The starting design is a 113-residue nanobody modelled against an HTH cro/C1-type domain-containing protein from Bacteroidota.

Target: MEEDENEELVKLGKRIRQLRKFRKLTQLDLEVISGIDNSDISRIEHGKNIAIKSLFKLASALGVKSKDFFDYDGDLPLD

Starting design: QVQLQESGGGLVQPGGSLRLSCAASGTDVRRNVLGWYRQAPGKERELVASIDSEGDLGYAESVEGRFTISRDNVKNTLYLQMNSLKPEDTAMYYCRDFYKDSWGQGTQVTVSS

The two are predicted to dock like this:
Amino acid sequence: MEEDENEELVKLGKRIRQLRKFRKLTQLDLEVISGIDNSDISRIEHGKNIAIKSLFKLASALGVKSKDFFDYDGDLPLD
Amino acid sequence: QVQLQESGGGLVQPGGSLRLSCAASGTDVRRNVLGWYRQAPGKERELVASIDSEGDLGYAESVEGRFTISRDNVKNTLYLQMNSLKPEDTAMYYCRDFYKDSWGQGTQVTVSS
């Protein structure tokens, strides 16, 4: 069931969740902004595979750069 | 510091229209993720309309097709055009700048016959 590749998706999902919480957005708020169903956002935050286009939508919705999602242990964005 | 000032609320009959304005200072509406929230008595604030950092618009299902968010980059102002208003749209409406986590003071919209 779980594979080594899934570990990276889990890290990515955790980073997405961290950035969402940094913006003080609910998953429902992020659905409004991004158009991605909040159930999909929840699964993505828990390591579901994500299309690159959806990642770009999340970047614009959270007001971050796509590269910030891959900085798993990095600082929060400066505004 | 970011300052947001809402205006344009009021009392309107069902089916009516209102246009809310949010004048911004200390922030640039062109580059921010911005949105309109509303809060009815006894309920949590809910995001009803947004503009993301690329200018893409988002709407809650409850208002889609009736509300239109827009911005005027010259006036540094965010707008919410509200059409076909219903009693359930009665709420205090707030604009928010997500980058600075800044909120306006709110403007009351009351839809009642």

All structures and outcomes here are computed predictions, unverified by measurement. Residues are numbered sequentially along each chain, without an antibody numbering scheme.

The binder's Val33, Leu47, Ser50 and Phe98 gather around target Ile33, while framework Tyr37 hydrogen-bonds to target Asp29. In CDR2, Asp52, Ser53 and Glu54 meet Ser60 on a target helix. CDR3 reaches target Arg23, Lys24, Leu25, Gly63 and Asp79. Each round modifies the reference, the best design so far, beginning with this one.

## Round 1: R96D and Y99I

Binder Arg96 hydrogen-bonds to the backbone of target Arg23, and binder Tyr99 lies against target Arg23, Gly63 and Asp79. After R96D and Y99I, the binder is predicted to hold the target far more loosely than the reference does. No reliable pose emerges. The charge reversal, the lost ring or both could be responsible.

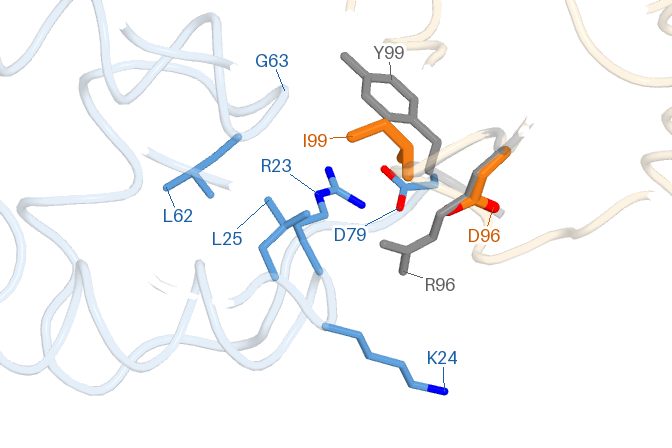
R96D and Y99I overlaid on the reference pose near target Arg23, Gly63 and Asp79, with old side chains gray, new ones orange and target residues blue. Throughout, dashed lines are the polar contacts of just the one model drawn; the text counts only contacts that most of the models share.

## Round 2: Y99W

Besides its packing, binder Tyr99 hydrogen-bonds to the backbone of target Gly63. The Y99W mutant is expected to bind less avidly than the reference. Tryptophan still touches target Arg23 and Gly63 but loses that bond and the Asp79 contact, and CDR2 loses part of its hold on target Ser60. The larger ring may shift how the binder sits.

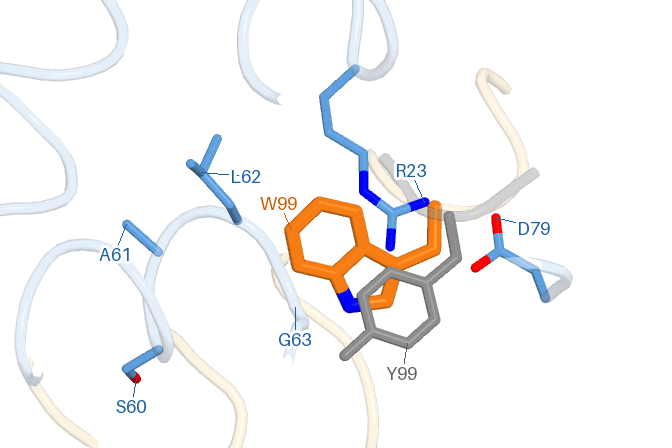
Y99W beside target Arg23, Ser60, Gly63 and Asp79.

## Round 3: S53G

Binder Ser53 bonds to the backbone of target Ser60 through both its backbone and its hydroxyl. S53G may render the binder less potent than the reference in predicted binding. Glycine makes no lasting contact, and binder Asp52 and Glu54 stop packing against target Ser60. Losing the hydroxyl and gaining flexibility probably unsettle the loop.

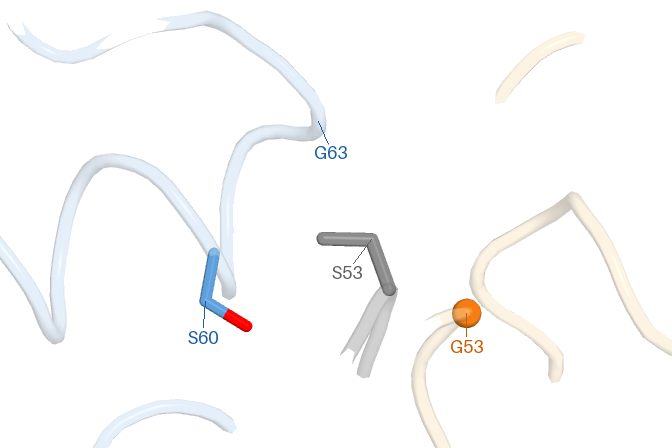
S53G near target Ser60 and Gly63.

## Round 4: R96Y

Tyrosine replaces binder Arg96, the partner of the target Arg23 backbone. Predicted engagement of the target by the R96Y variant wanes sharply relative to the reference. The binder cannot be placed with confidence. A rigid, neutral ring probably cannot reproduce the way arginine reaches out to donate a hydrogen bond.

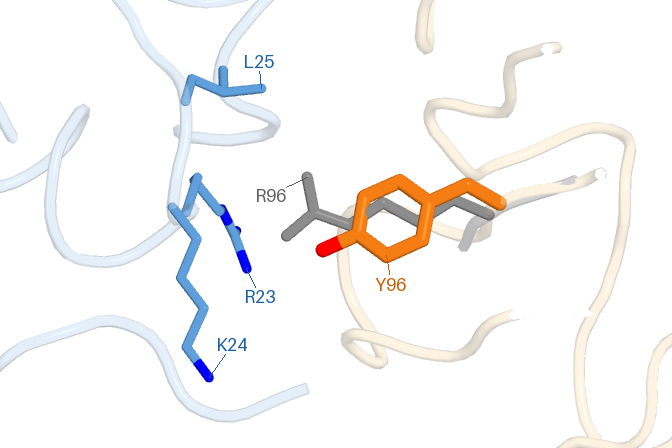
R96Y next to target Arg23, Lys24 and Leu25.

## Round 5: R96Q and D101E

Binder Arg96 changes along with Asp101, which forms a salt bridge with target Lys24. In the R96Q/D101E variant, modelled recognition of the target is much poorer than in the reference, with no dependable pose. Glutamate keeps the charge at 101, so suspicion falls on the missing arginine, although this pair cannot establish that.

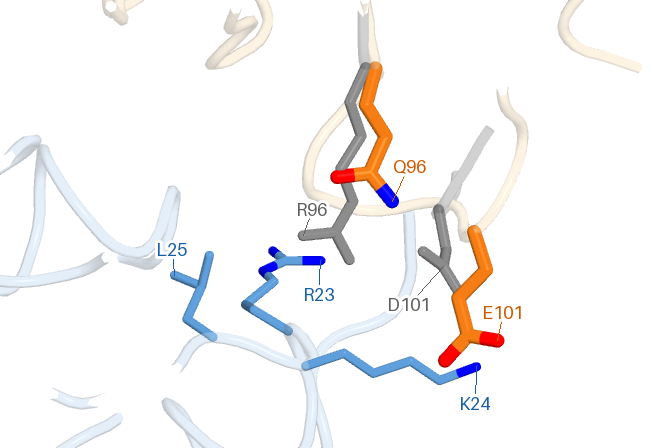
R96Q and D101E overlaid on the reference pose by target Arg23, Lys24 and Leu25.

## Round 6: D52Y and Y59P

Binder Asp52 hydrogen-bonds to target Ser60, while binder Tyr59 only grazes target Val32. With D52Y and Y59P, the computed complex seems far more loosely bound than the reference. Its arrangement is uncertain. Tyrosine could crowd the target helix, and proline could distort the binder's backbone.

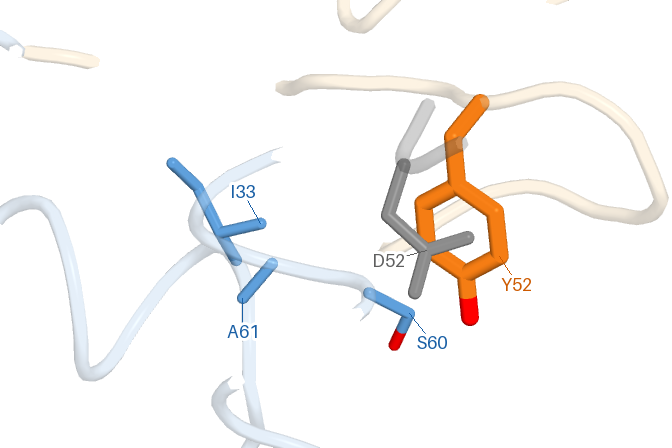
D52Y overlaid on the reference pose near target Ile33, Ser60 and Ala61.

## Round 7: D52E and E54D

Binder Asp52 and Glu54, both resting on target Ser60, trade side chains. After D52E and E54D, the binder is expected to grip the target much more loosely than the reference does. No clear pose results. Net charge is unchanged, which suggests that side-chain length matters at one or both positions.

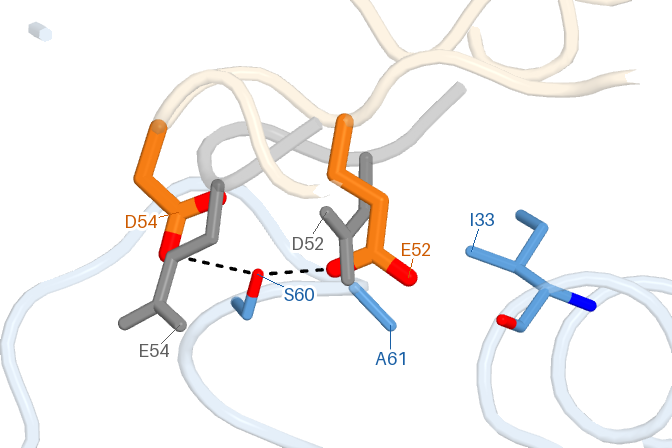
D52E and E54D with target Ile33, Ser60 and Ala61.

## Round 8: D52N

Binder Asp52, bonded to target Ser60, becomes a neutral amide of similar size. The D52N mutant should, by prediction, bind less avidly than the reference. Asparagine keeps the hydrogen bond, but binder Ser53 and Glu54 lose their contacts with Ser60. Even a conservative substitution can apparently disturb its neighbours.

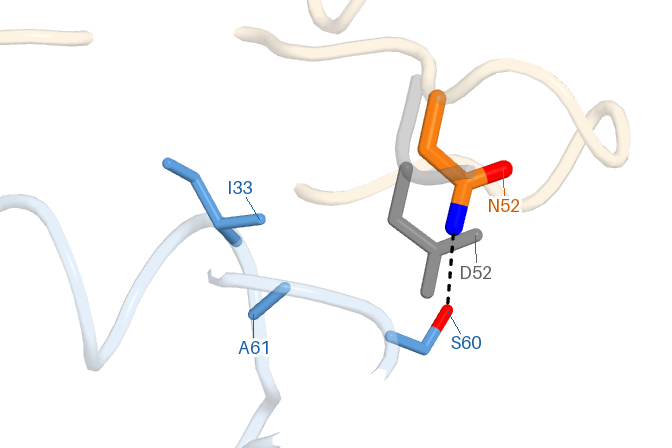
D52N beside target Ile33, Ser60 and Ala61.

## Round 9: D52W and F98I

Binder Asp52 meets target Ser60, and binder Phe98 rests on target Leu25 and Ile33. D52W with F98I may leave the binder far less potent than the reference in modelled binding. Trp52 spreads over target Ile33, Ser60 and Ala61, while Ile98 touches only Leu25. Binder Ser53 and Glu54 let go of Ser60, perhaps displaced by the bulky indole, though neither substitution is isolated here.

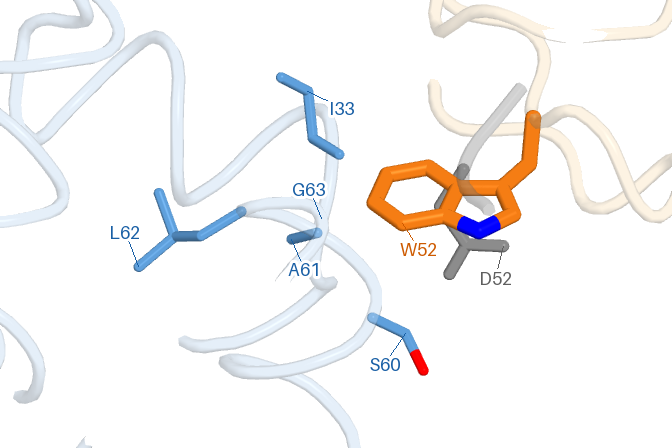
D52W among target Ile33, Ser60 and Ala61.

## Round 10: F98L

Leucine replaces binder Phe98 against target Leu25 and Ile33. Computed engagement by the F98L variant weakens relative to the reference. Leucine keeps both partners, yet binder Asp52 no longer packs against target Ser60, and binder Ser53 loses its bonds there. The local contacts do not explain this distant change.

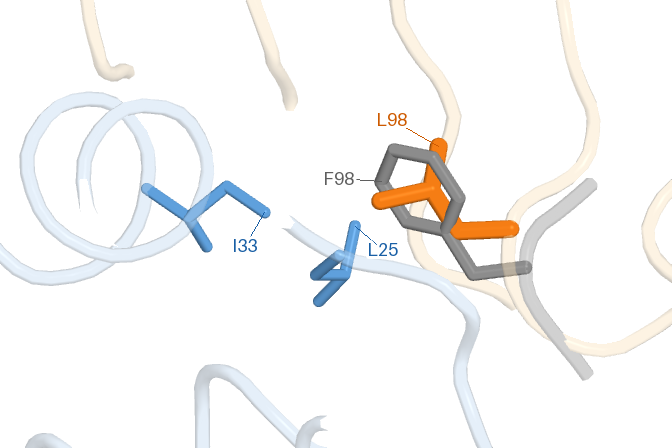
F98L with target Leu25 and Ile33.

## Round 11: S50R and D101L

Binder Ser50 sits against target Ile33, and binder Asp101 pairs with target Lys24. In the S50R/D101L variant, predicted recognition is far poorer than in the reference, and no trustworthy pose appears. Arginine may be too large and charged for the hydrophobic contact, and leucine cannot form the salt bridge.

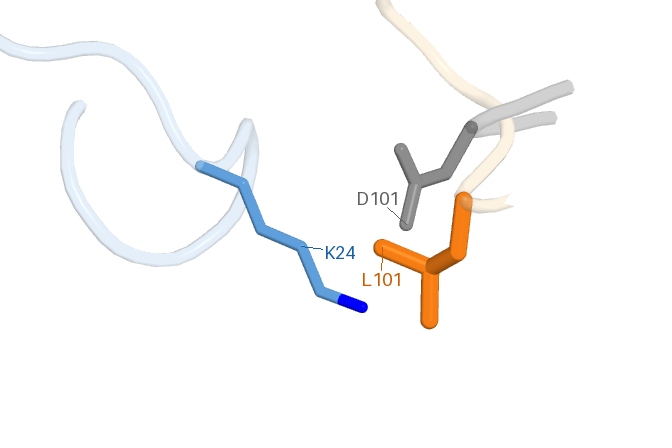
D101L overlaid on the reference pose beside target Lys24.

## Round 12: Y99T and D101N

Binder Tyr99 contacts target Arg23, Gly63 and Asp79, and binder Asp101 bridges to target Lys24. With Y99T and D101N, the modelled complex seems more tightly bound than the reference. Both substitutions are carried forward.

Thr99 gives up target Gly63, makes a backbone hydrogen bond to Arg23 and still touches Asp79, as binder Lys100 now does too. Asn101 stays against target Lys24 without the salt bridge. CDR3 may settle more comfortably, but the credit cannot be divided.

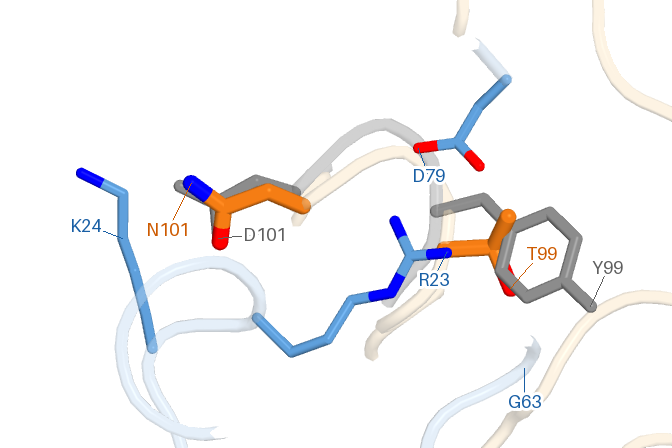
Y99T and D101N near target Arg23, Lys24, Gly63 and Asp79.

## Round 13: V33I and S53D

Binder Val33 touches target Ile33, and binder Ser53 bonds to the target Ser60 backbone. After V33I and S53D, the binder is predicted to hold on far more loosely than the new reference. Its placement is unresolved. Aspartate cannot donate serine's side-chain hydrogen bond, and isoleucine may overfill the space at 33.

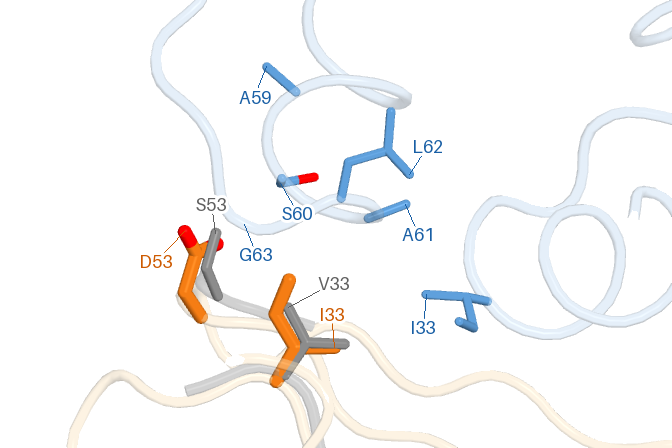
V33I and S53D overlaid on the reference pose near target Ile33 and Ser60.

## Round 14: D52V and N101Y

Binder Asp52 bonds to target Ser60, and binder Asn101 leans on target Lys24. The D52V/N101Y mutant is expected to bind less avidly than the reference. Tyr101 contacts target Phe22, Arg23 and Lys24 and bonds to the Phe22 backbone. Val52 touches target Ser60 without a hydrogen bond, and binder Ser53 and Glu54 disengage. The CDR2 losses may outweigh the CDR3 gains.

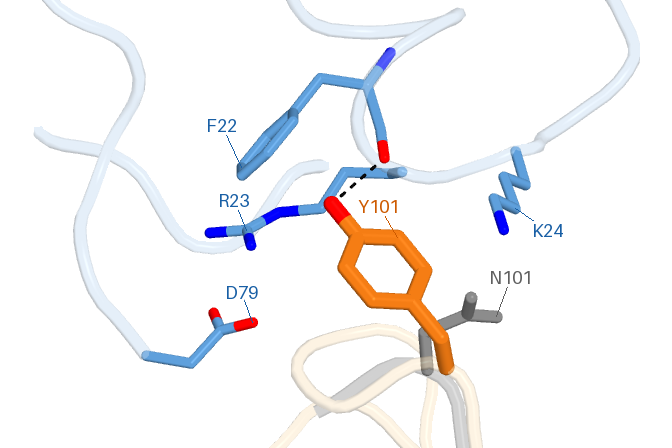
N101Y with target Phe22, Arg23, Lys24 and Asp79.

## Round 15: D52T

Threonine replaces binder Asp52 opposite target Ser60. D52T may leave the binder about as potent as the reference in predicted binding, and is not kept. Thr52 only brushes the target and binder Ser53 loses its bonds, but binder Glu54 trades its packing for a hydrogen bond to Ser60. That bond may compensate, so a charge at 52 does not appear essential.

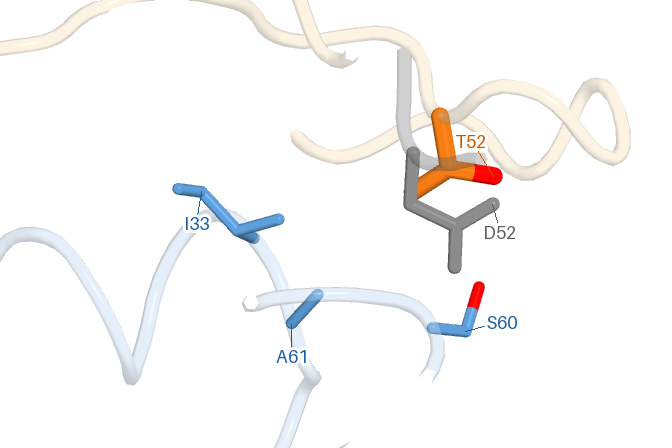
D52T near target Ile33, Ser60 and Ala61.

## Round 16: Y59M

Binder Tyr59 makes only glancing contact with target Val32. Predicted engagement by the Y59M variant persists essentially unchanged, and the reference stays. Methionine is just as marginal a partner for Val32, suggesting that this side chain contributes little.

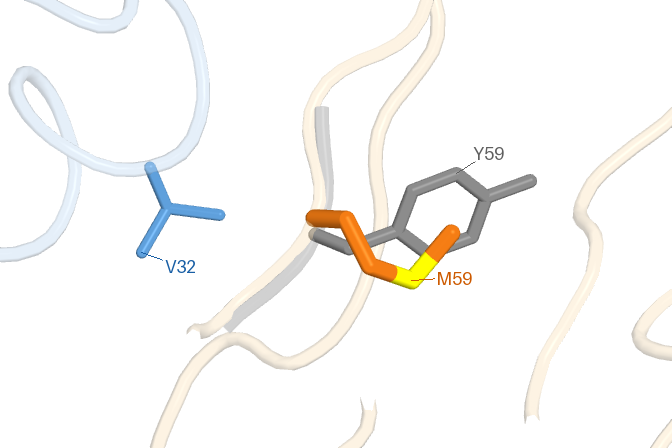
Y59M beside target Val32.

## Round 17: S50I and F98S

Binder Ser50 and Phe98 both touch target Ile33, and Phe98 also covers target Leu25. In the S50I/F98S variant, computed recognition is much poorer than in the reference, without a settled pose. Isoleucine may crowd position 50, while serine at 98 would offer Leu25 little hydrophobic surface.

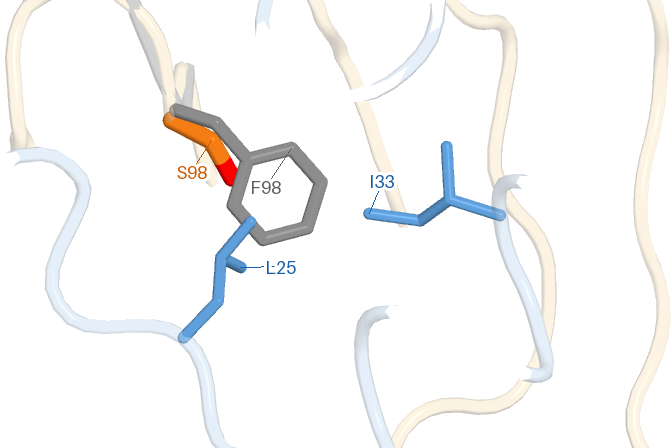
F98S overlaid on the reference pose by target Leu25 and Ile33.

## Round 18: F98I

Binder Phe98, against target Leu25 and Ile33, now becomes isoleucine with no accompanying substitution. With F98I, the modelled complex seems more tightly bound than the reference, and the substitution is carried forward.

Ile98 touches only target Leu25, so the contacts do not explain the gain. Its beta-branched shape may fit better than phenylalanine or leucine, although leucine was tried on the earlier reference. The result also points to D52W as the likelier liability in round 9.

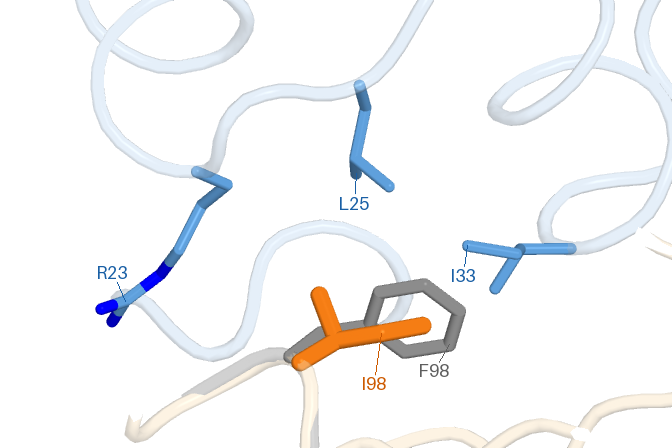
F98I with target Arg23, Leu25 and Ile33.

## Round 19: S50D

Binder Ser50 lies against target Ile33. After S50D, the binder is predicted to hold the target far more loosely than the reference does. No convincing pose is found. Burying a carboxylate against a hydrophobic side chain is probably costly, since it must shed water without gaining a partner.

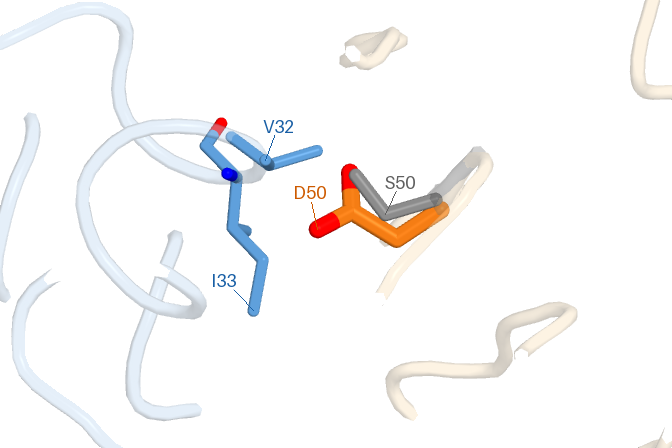
S50D overlaid on the reference pose near target Val32 and Ile33.

## The resulting design

The best design carries F98I, Y99T and D101N, and is predicted to bind far better than the start.

Final sequence: QVQLQESGGGLVQPGGSLRLSCAASGTDVRRNVLGWYRQAPGKERELVASIDSEGDLGYAESVEGRFTISRDNVKNTLYLQMNSLKPEDTAMYYCRDITKNSWGQGTQVTVSS

Its confidently modelled interface also shows salt bridges from binder Asp52 and Asp56 to target Lys57. Binder Arg96 bonds to the backbones of target Arg23 and Lys24, and binder Lys100 to that of target Asp79.

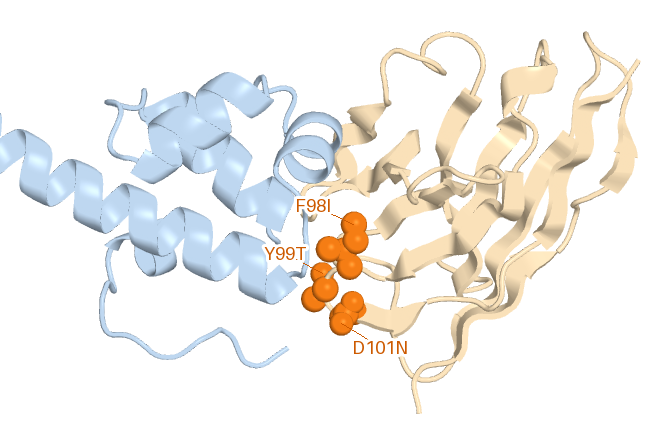
The final complex, with the target pale blue, the binder pale orange and the side chains that differ from the start as orange spheres.

## What this target wants

In the binder's CDR3, the predictions favor arginine at 96 to reach the target backbone, isoleucine at 98 against target Leu25, and the compact polar pair Thr99 and Asn101 along target Arg23 and Lys24. A salt bridge to Lys24 appears dispensable.

Around target Ile33, they favor keeping binder Val33 and a small, uncharged Ser50. Framework Tyr37 and Leu47 also contact this helix but were never varied. At target Ser60, they favor serine at binder position 53 and aspartate at 52, with threonine tolerated at 52. Peripheral binder position 59 accepts methionine.

The predictions argue against replacing binder Arg96, putting charge at 50, adding bulk at 52, or using glycine at 53 or tryptophan at 99. Extra contacts alone are no guide, especially when they come with a loss of CDR2's hydrogen bonds to target Ser60.